Fitting a nanobody to a helical surface on a MerR family regulator

A helical surface that mixes aromatic, aliphatic and charged side chains poses a double problem: a binder must cover the nonpolar groups while leaving the polar ones a partner or access to water. The target here, a MerR family DNA-binding transcriptional regulator from Lactobacillus delbrueckii, presents such a surface to a nanobody. Every structure and binding effect described below is predicted by computation, not measured.

Target sequence: MNEELIKTGDFAKMCAVTKKALYVYEAKGLLKPAVVKDNGYRYYRLEQVDQVATIRHWAAACRRLGTFSP

Starting nanobody: QVQLVESGGGSVQAGGSLRLSCAASGYISSRSSFAWFRQAPGKGDERVAVIFISVGETNYADSVKGRFTISQDNAKNTVYLQMNSLKPEDTALYYCASLQLISISSAQINWGQGTQVTVSS

The predicted pose of the binder on its target:
């Protein structure tokens, strides 16, 4: 396996988020998996950890403002 | 420290277009993200668009999808919001914000002062 590709479950653990959070990010267009294989399994690259962190910091900032949208 | 100055606001009739600019002073790293927010009277703030600088990916609130486009001009250190097919409900103070990721657990967020957009029917 290329070390750049990480299964959804392992990637979620690395980012300290749930798999559900990653699915929500994908559904909202905030973060897409690097690869979706023919069997439907999703893989992420290590560099995408920064994107998850950025999304989380934006969400925290939005909560402080009292916004109703993520 | 980054400072953000918005411009391009004004009054326009419904169906019209405006282009907002967010000029950043200071260093903007590839790990940065910019967002446009709006605040209408009597409503909470809404994040209407976000761009992730390193990957160029964008995201929009459902209320503006297909009508608004966030973009960047690296040569001018400027982020734009193109607003088309404007509606009276788009009337708000629009402001930009930058998020600079320092580490997974630490980020610096800078806020602009805003530019007023008024859409009349």
């Amino acid at each position: 396996m290329n070390e750049e590709l990480i299964k959804t479950g392992d990637f979620a653990k690395m980012c300290a988020v749930t798999k559900k959070a990653l699915y929500v990010y994908e559904a909202k267009g905030l973060l897409k998996p690097a690869v979706v294989k023919d069997n439907g399994y999703r893989y992420y690259r290590l560099e995408q950890v920064d994107q998850v962190a950025t999304i989380r910091h934006w969400a925290a900032a939005c909560r402080r403002l009292g916004t109703f949208s993520p | 420290q980054v400072q953000l100055v918005e411009s391009g606001g004004g009054s326009v009739q419904a169906g019209g277009s405006l282009r907002l600019s967010c000029a950043a002073s200071g260093y903007i790293s590839s790990r940065s993200s910019f967002a446009w927010f709006r605040q209408a009277p009597g409503k909470g703030d809404e994040r209407v668009a976000v761009i992730f600088i390193s990957v160029g990916e964008t995201n929009y609130a459902d209320s503006v999808k297909g009508r608004f486009t966030i973009s960047q001009d690296n040569a001018k250190n400027t982020v734009y919001l193109q607003m088309n097919s404007l509606k009276p409900e788009d009337t708000a103070l629009y402001y930009c914000a930058s998020l600079q990721l320092i580490s997974i657990s630490s980020a610096q967020i800078n806020w602009g002062q805003g530019t007023q957009v008024t859409v009349s029917s």

Residues are numbered sequentially along each chain, not by an antibody convention. At the outset, binder residues S33, A35, F37, V50, A97 and L99 surround target W58, while the CDR3 loop lies along target V49, D50, A53 and H57. All substitutions are in the binder, and each mutant is compared with the parent sequence, meaning the best design up to that point.

The first mutant is R31→H + N59→Y. In CDR1, R31 forms a salt bridge with target D50; in CDR2, N59 hydrogen-bonds to the backbone of target K28 and rests against target L30. Following these substitutions, the complex shows impaired predicted binding. No reliable binding geometry emerges. A shorter, mostly neutral histidine may fail to sustain the salt bridge, but the tyrosine could equally be responsible.

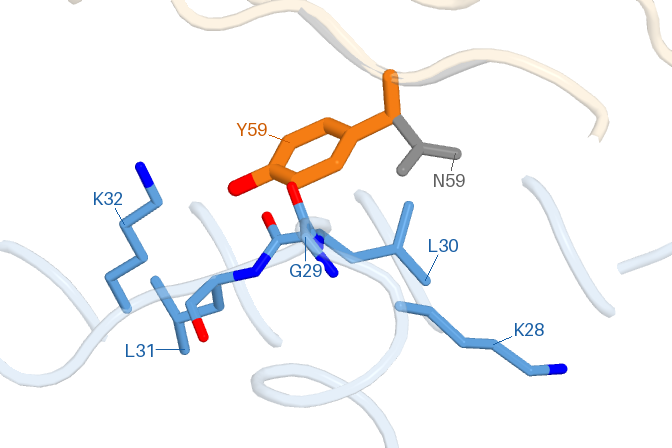
N59→Y laid onto the parent's pose near target K28, G29 and L30, with the old side chain gray, the new one orange and target residues blue. Each close-up shows one of several predicted models, with close polar atoms joined by dashes; the text follows the consensus of the predictions, so the two can differ.

R31→L + L99→Y replaces the same arginine along with a CDR3 leucine that contacts target H57 and W58. Judged against the parent sequence, the pair confers greatly diminished binding in the model. The nanobody's placement becomes uncertain. Leucine cannot pair with an aspartate, and tyrosine needs extra room, so either change could contribute.

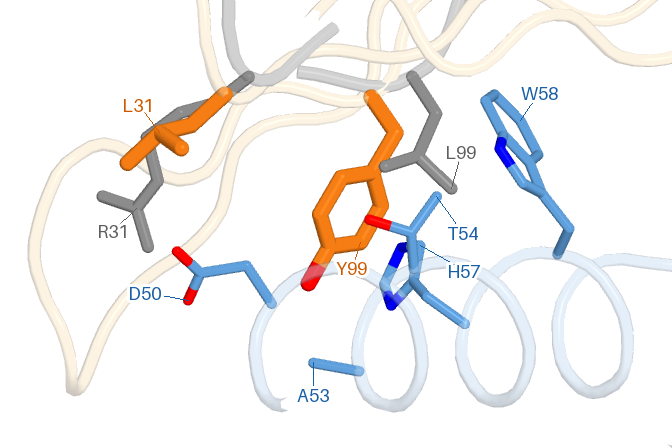
R31→L + L99→Y beside target D50, H57 and W58.

In S33→E + T58→I, the CDR1 serine both hydrogen-bonds to and packs against target W58, whereas the CDR2 threonine only grazes target G29. The two changes are expected to make the binder inferior to its parent. There is no dependable structure to inspect. A long, charged glutamate may fit poorly against the indole ring, although its effect cannot be separated from that of the isoleucine.

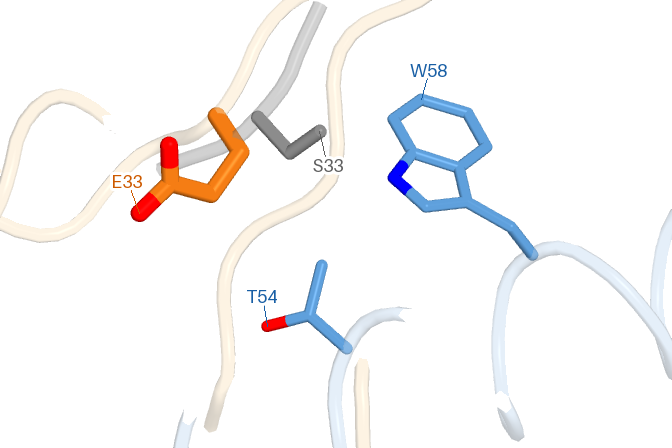
S33→E beside target T54 and W58.

L99→Y alone tests the leucine lying against target H57 and W58. The resulting complex shows severely impaired predicted binding. Again the pose is unresolved. This substitution is thus damaging even with binder R31 intact, perhaps because the space beside the two target rings cannot accept a tyrosine.

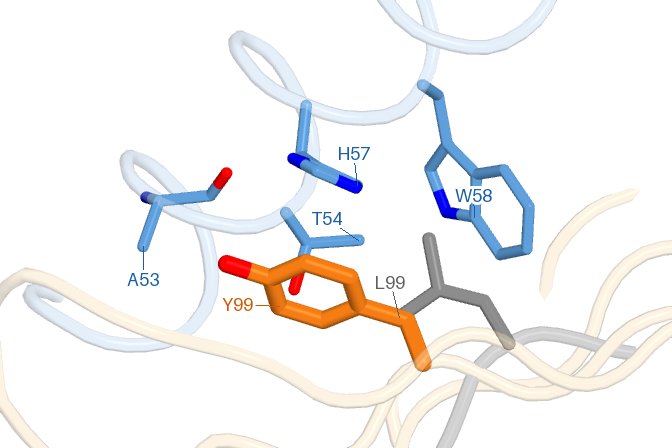
L99→Y among target A53, T54, H57 and W58.

L99→H puts a smaller, more polar ring against the same two target residues. Relative to the parent, it confers much weaker computed binding. No clear arrangement is found here either. Taken together, the two ring substitutions suggest that this position needs the branched, nonpolar shape of leucine.

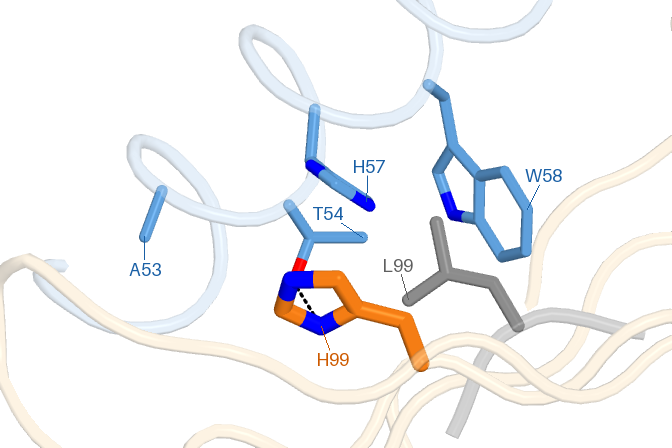
L99→H among target A53, T54, H57 and W58.

S106→G removes a CDR3 side chain at a position that only brushes target H57. The change is predicted to leave the binder inferior to the parent sequence. The glancing contact persists, so contacts do not explain the loss; glycine may make the loop too flexible.

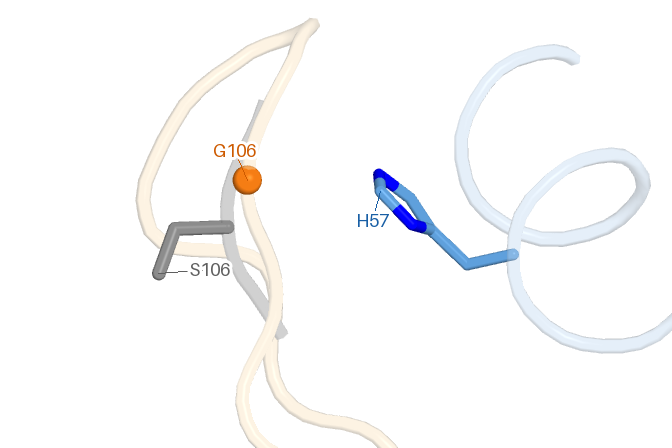
S106→G near target H57.

L101→N alters a CDR3 leucine that lies against target D50 and A53. After this substitution, modelled binding is impaired. The complex cannot be placed with confidence. Asparagine is close to leucine in size, but its amide is probably a poor cover for the alanine's methyl group.

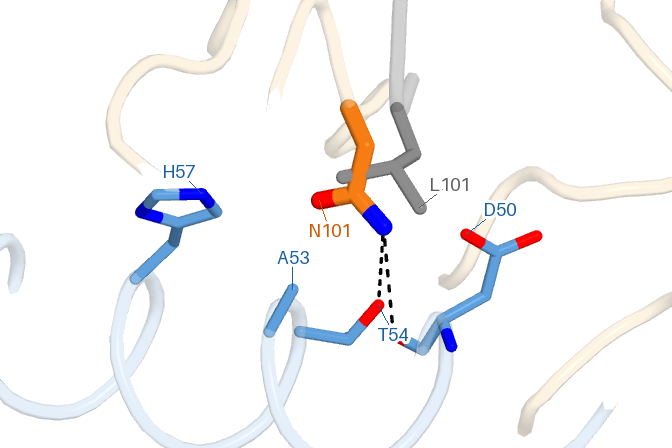
L101→N beside target D50 and A53.

E57→I replaces a CDR2 glutamate in marginal contact with target L30, L31 and Q51. Compared with the parent, it confers improved predicted binding. The isoleucine packs against target L30, and binder F52 gains contacts with target Q51 and W58. A hydrocarbon side chain plausibly suits this leucine-bearing loop better than a carboxylate, which is costly to remove from water. The mutant becomes the parent sequence.

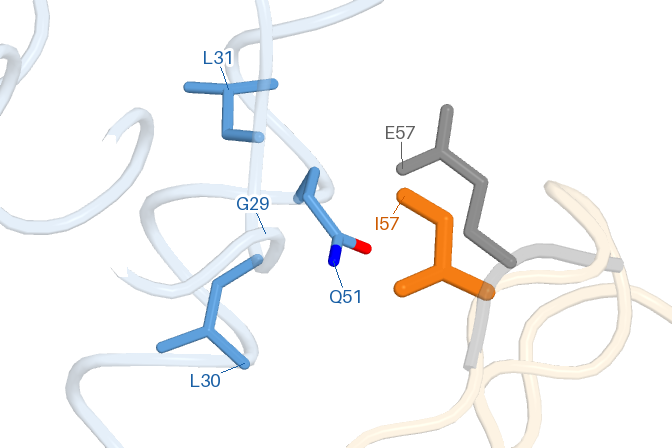
E57→I near target L30, L31 and Q51.

F52→I changes a CDR2 ring that now spans target L30, Q51, T54, I55 and W58. This is expected to make the binder far inferior to its parent. Of those five partners, isoleucine keeps only T54. A few contacts appear elsewhere, but framework residues F37 and D45 both lose touch with target L65. Hydrophobicity alone seems insufficient here without the breadth of the ring.

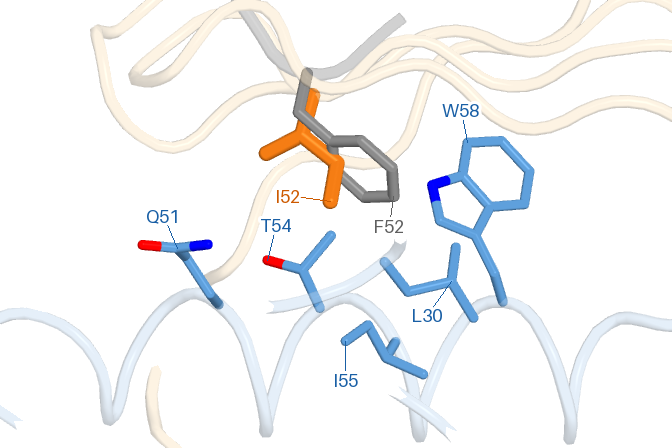
F52→I among target L30, Q51, T54, I55 and W58.

V55→Y enlarges a CDR2 residue that scarcely reaches target Q51. With it, the complex shows weaker predicted binding. The tyrosine does pack against target Q51 and T54, but binder F52 loses Q51, and binder D45 and R47 lose target L65 and C62, respectively. The added bulk may shift the nanobody, buying local contact at the expense of the wider fit.

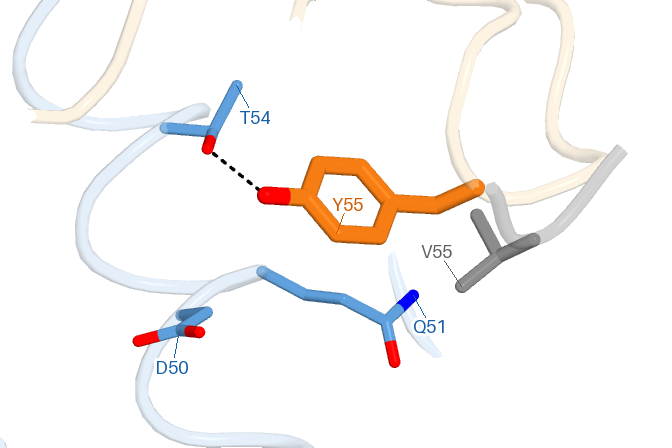
V55→Y near target D50, Q51 and T54.

S33→I replaces the serine that hydrogen-bonds to target W58. Judged against the parent, it confers sharply diminished binding in the model. No trustworthy pose results. Isoleucine has no hydroxyl and probably crowds the tryptophan.

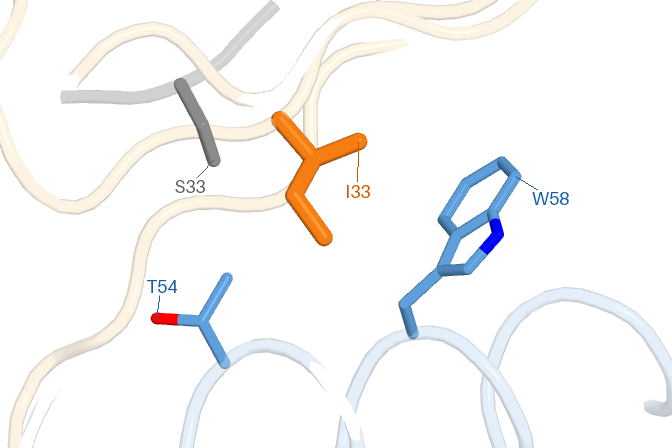
S33→I beside target T54 and W58.

S33→D offers a short, acidic alternative to that hydrogen-bonding serine. It too is predicted to make the binder far inferior. Aspartate still packs against target W58, but the hydrogen bond disappears, as does a contact between binder W111 and target A61. Polarity is apparently not enough: the position seems to call for a small, neutral hydroxyl.

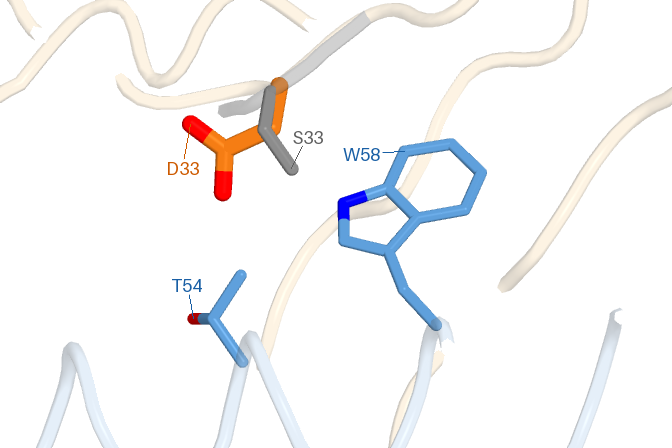
S33→D beside target T54 and W58.

A35→F enlarges another CDR1 residue in contact with target W58. Following the change, computed binding is impaired. Phenylalanine touches the tryptophan, but binder F37 and V50 no longer do, and binder R47 loses target C62. The alanine probably serves by leaving room for the indole to settle among its neighbors.

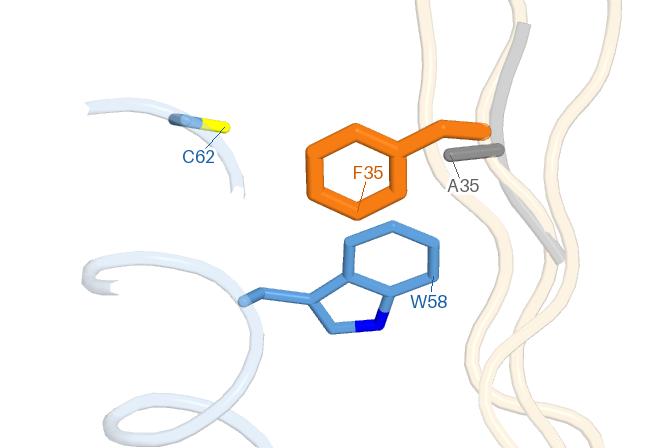
A35→F beside target W58 and C62.

S103→T + I104→Y alters adjacent CDR3 residues. The serine skims target H57, while the isoleucine packs against target V49 and A53 and hydrogen-bonds to H57 through its backbone. Against the parent sequence, the pair confers improved predicted binding. Threonine remains peripheral. Tyrosine preserves the isoleucine's contacts, packs against target C15, and adds hydrogen bonds to the C15 backbone and target R56, although binder W111 loses target A61. A nonpolar ring with a polar tip plausibly suits this mixed patch, but neither substitution is tested alone. Both are carried forward.

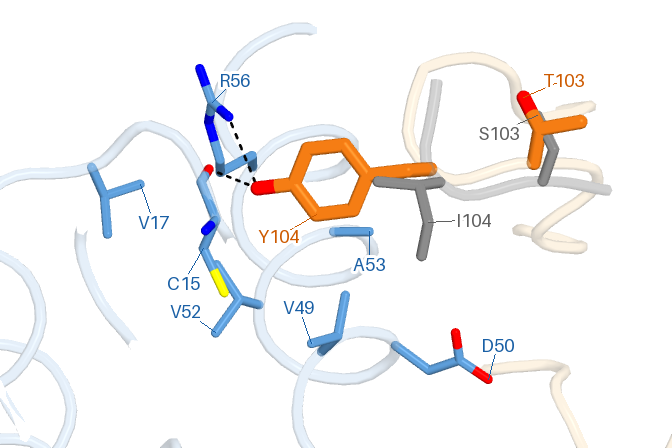
S103→T + I104→Y with target C15, V49, A53 and R56.

S33→L + F34→E changes the serine bonded to target W58 and a CDR1 neighbor that barely meets that ring. The combination is expected to make the binder much poorer than its parent. Leucine packs against target T54 and W58 without the hydrogen bond, and glutamate makes no persistent target contact. Despite some new contacts elsewhere, the salt bridge from binder R31 to target D50 is lost, and binder F37 and R47 leave target C62. Crowding at position 33 would fit the earlier mutants, but the glutamate may also disturb the nanobody's fold.

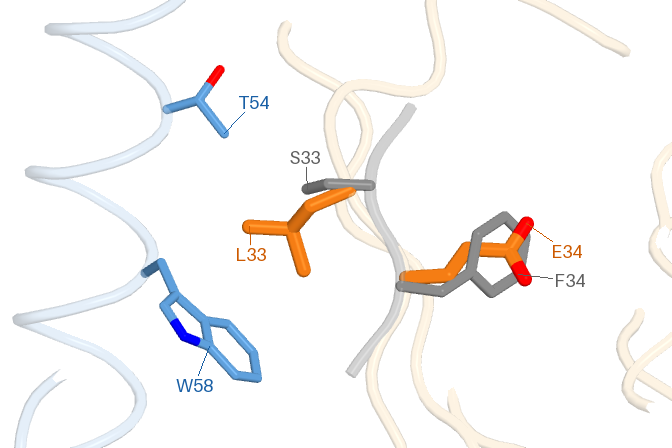
S33→L + F34→E near target T54 and W58.

L101→K places a positive charge where leucine contacts target D50 and A53. The complex then shows greatly impaired predicted binding. Yet lysine keeps both contacts, reaches target H57 and forms a salt bridge with D50, so the contacts alone do not explain the result. Partly burying a charge near binder R31 may cost more than the ion pair returns. As with asparagine, a polar replacement fares worse than leucine.

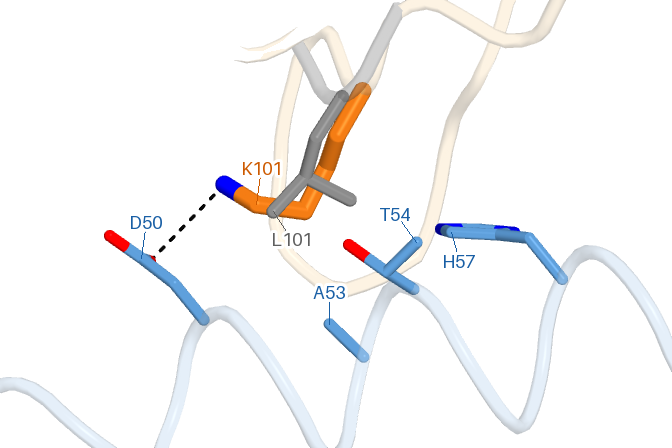
L101→K beside target D50, A53 and H57.

F34→W enlarges the CDR1 aromatic residue that lightly touches target W58. Measured against the parent in the model, it confers improved binding. The tryptophan's contact is just as marginal, leaving the gain unexplained at the interface. It may support the neighboring binder residues S33 and A35 from within the fold. This substitution is retained.

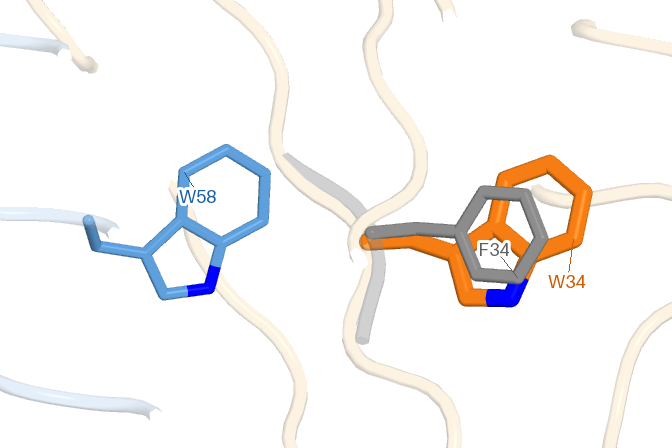
F34→W near target W58.

Y104→P + S106→G replaces the tyrosine that engages target C15, V49, A53, R56 and H57, together with the serine at the edge of H57. The pair is predicted to make the binder inferior to the parent sequence. Proline, which lacks both a hydroxyl and a backbone NH, holds no lasting target contact, while glycine still brushes H57. The lost contacts probably matter, but S106→G is unfavorable by itself in an earlier parent, so proline cannot take all the blame.

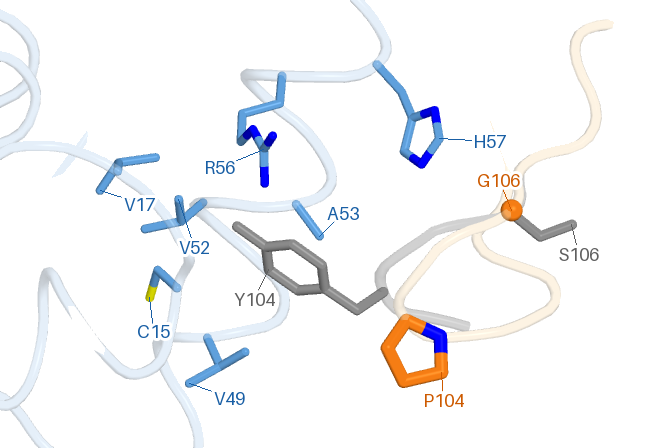
Y104→P + S106→G with target C15, V49, A53, R56 and H57.

The best design overall carries F34→W + E57→I + S103→T + I104→Y. Its predicted binding is far better than that of the starting nanobody, and its interface is modelled with confidence.

Final sequence: QVQLVESGGGSVQAGGSLRLSCAASGYISSRSSWAWFRQAPGKGDERVAVIFISVGITNYADSVKGRFTISQDNAKNTVYLQMNSLKPEDTALYYCASLQLITYSSAQINWGQGTQVTVSS

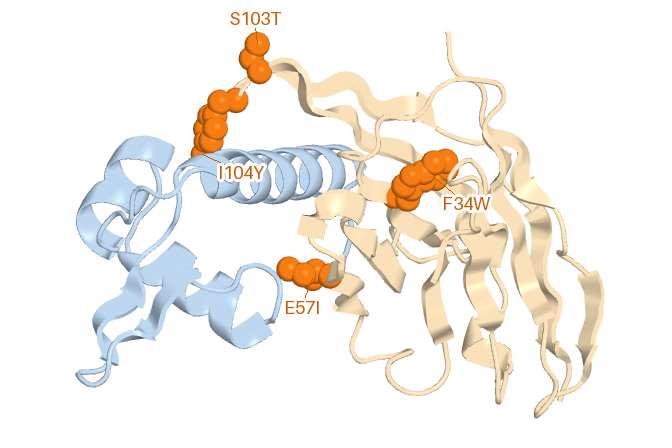
The final complex, with the target pale blue, the binder pale orange and side chains that differ from the start as orange spheres.

The predictions favor a binder that makes a close-fitting socket for target W58, with a small hydroxyl at binder position 33, a small side chain at 35, leucine at 99 and a broad aromatic ring at 52. Around this center, they favor nonpolar side chains at binder 57 and 101, facing target L30 and A53, and tryptophan at 34. The preferred design also keeps binder R31 paired with target D50, has tyrosine at 104 (alongside T103) reaching target C15 and R56, and covers target C62 and L65 with framework residues. The changes to avoid are added bulk at binder 33, 35 or 55, a tyrosine or histidine ring at 99, polar groups at 101 and glycine at 106. On this surface, a new contact appears worthwhile only when the surrounding fit and chemistry can accommodate it.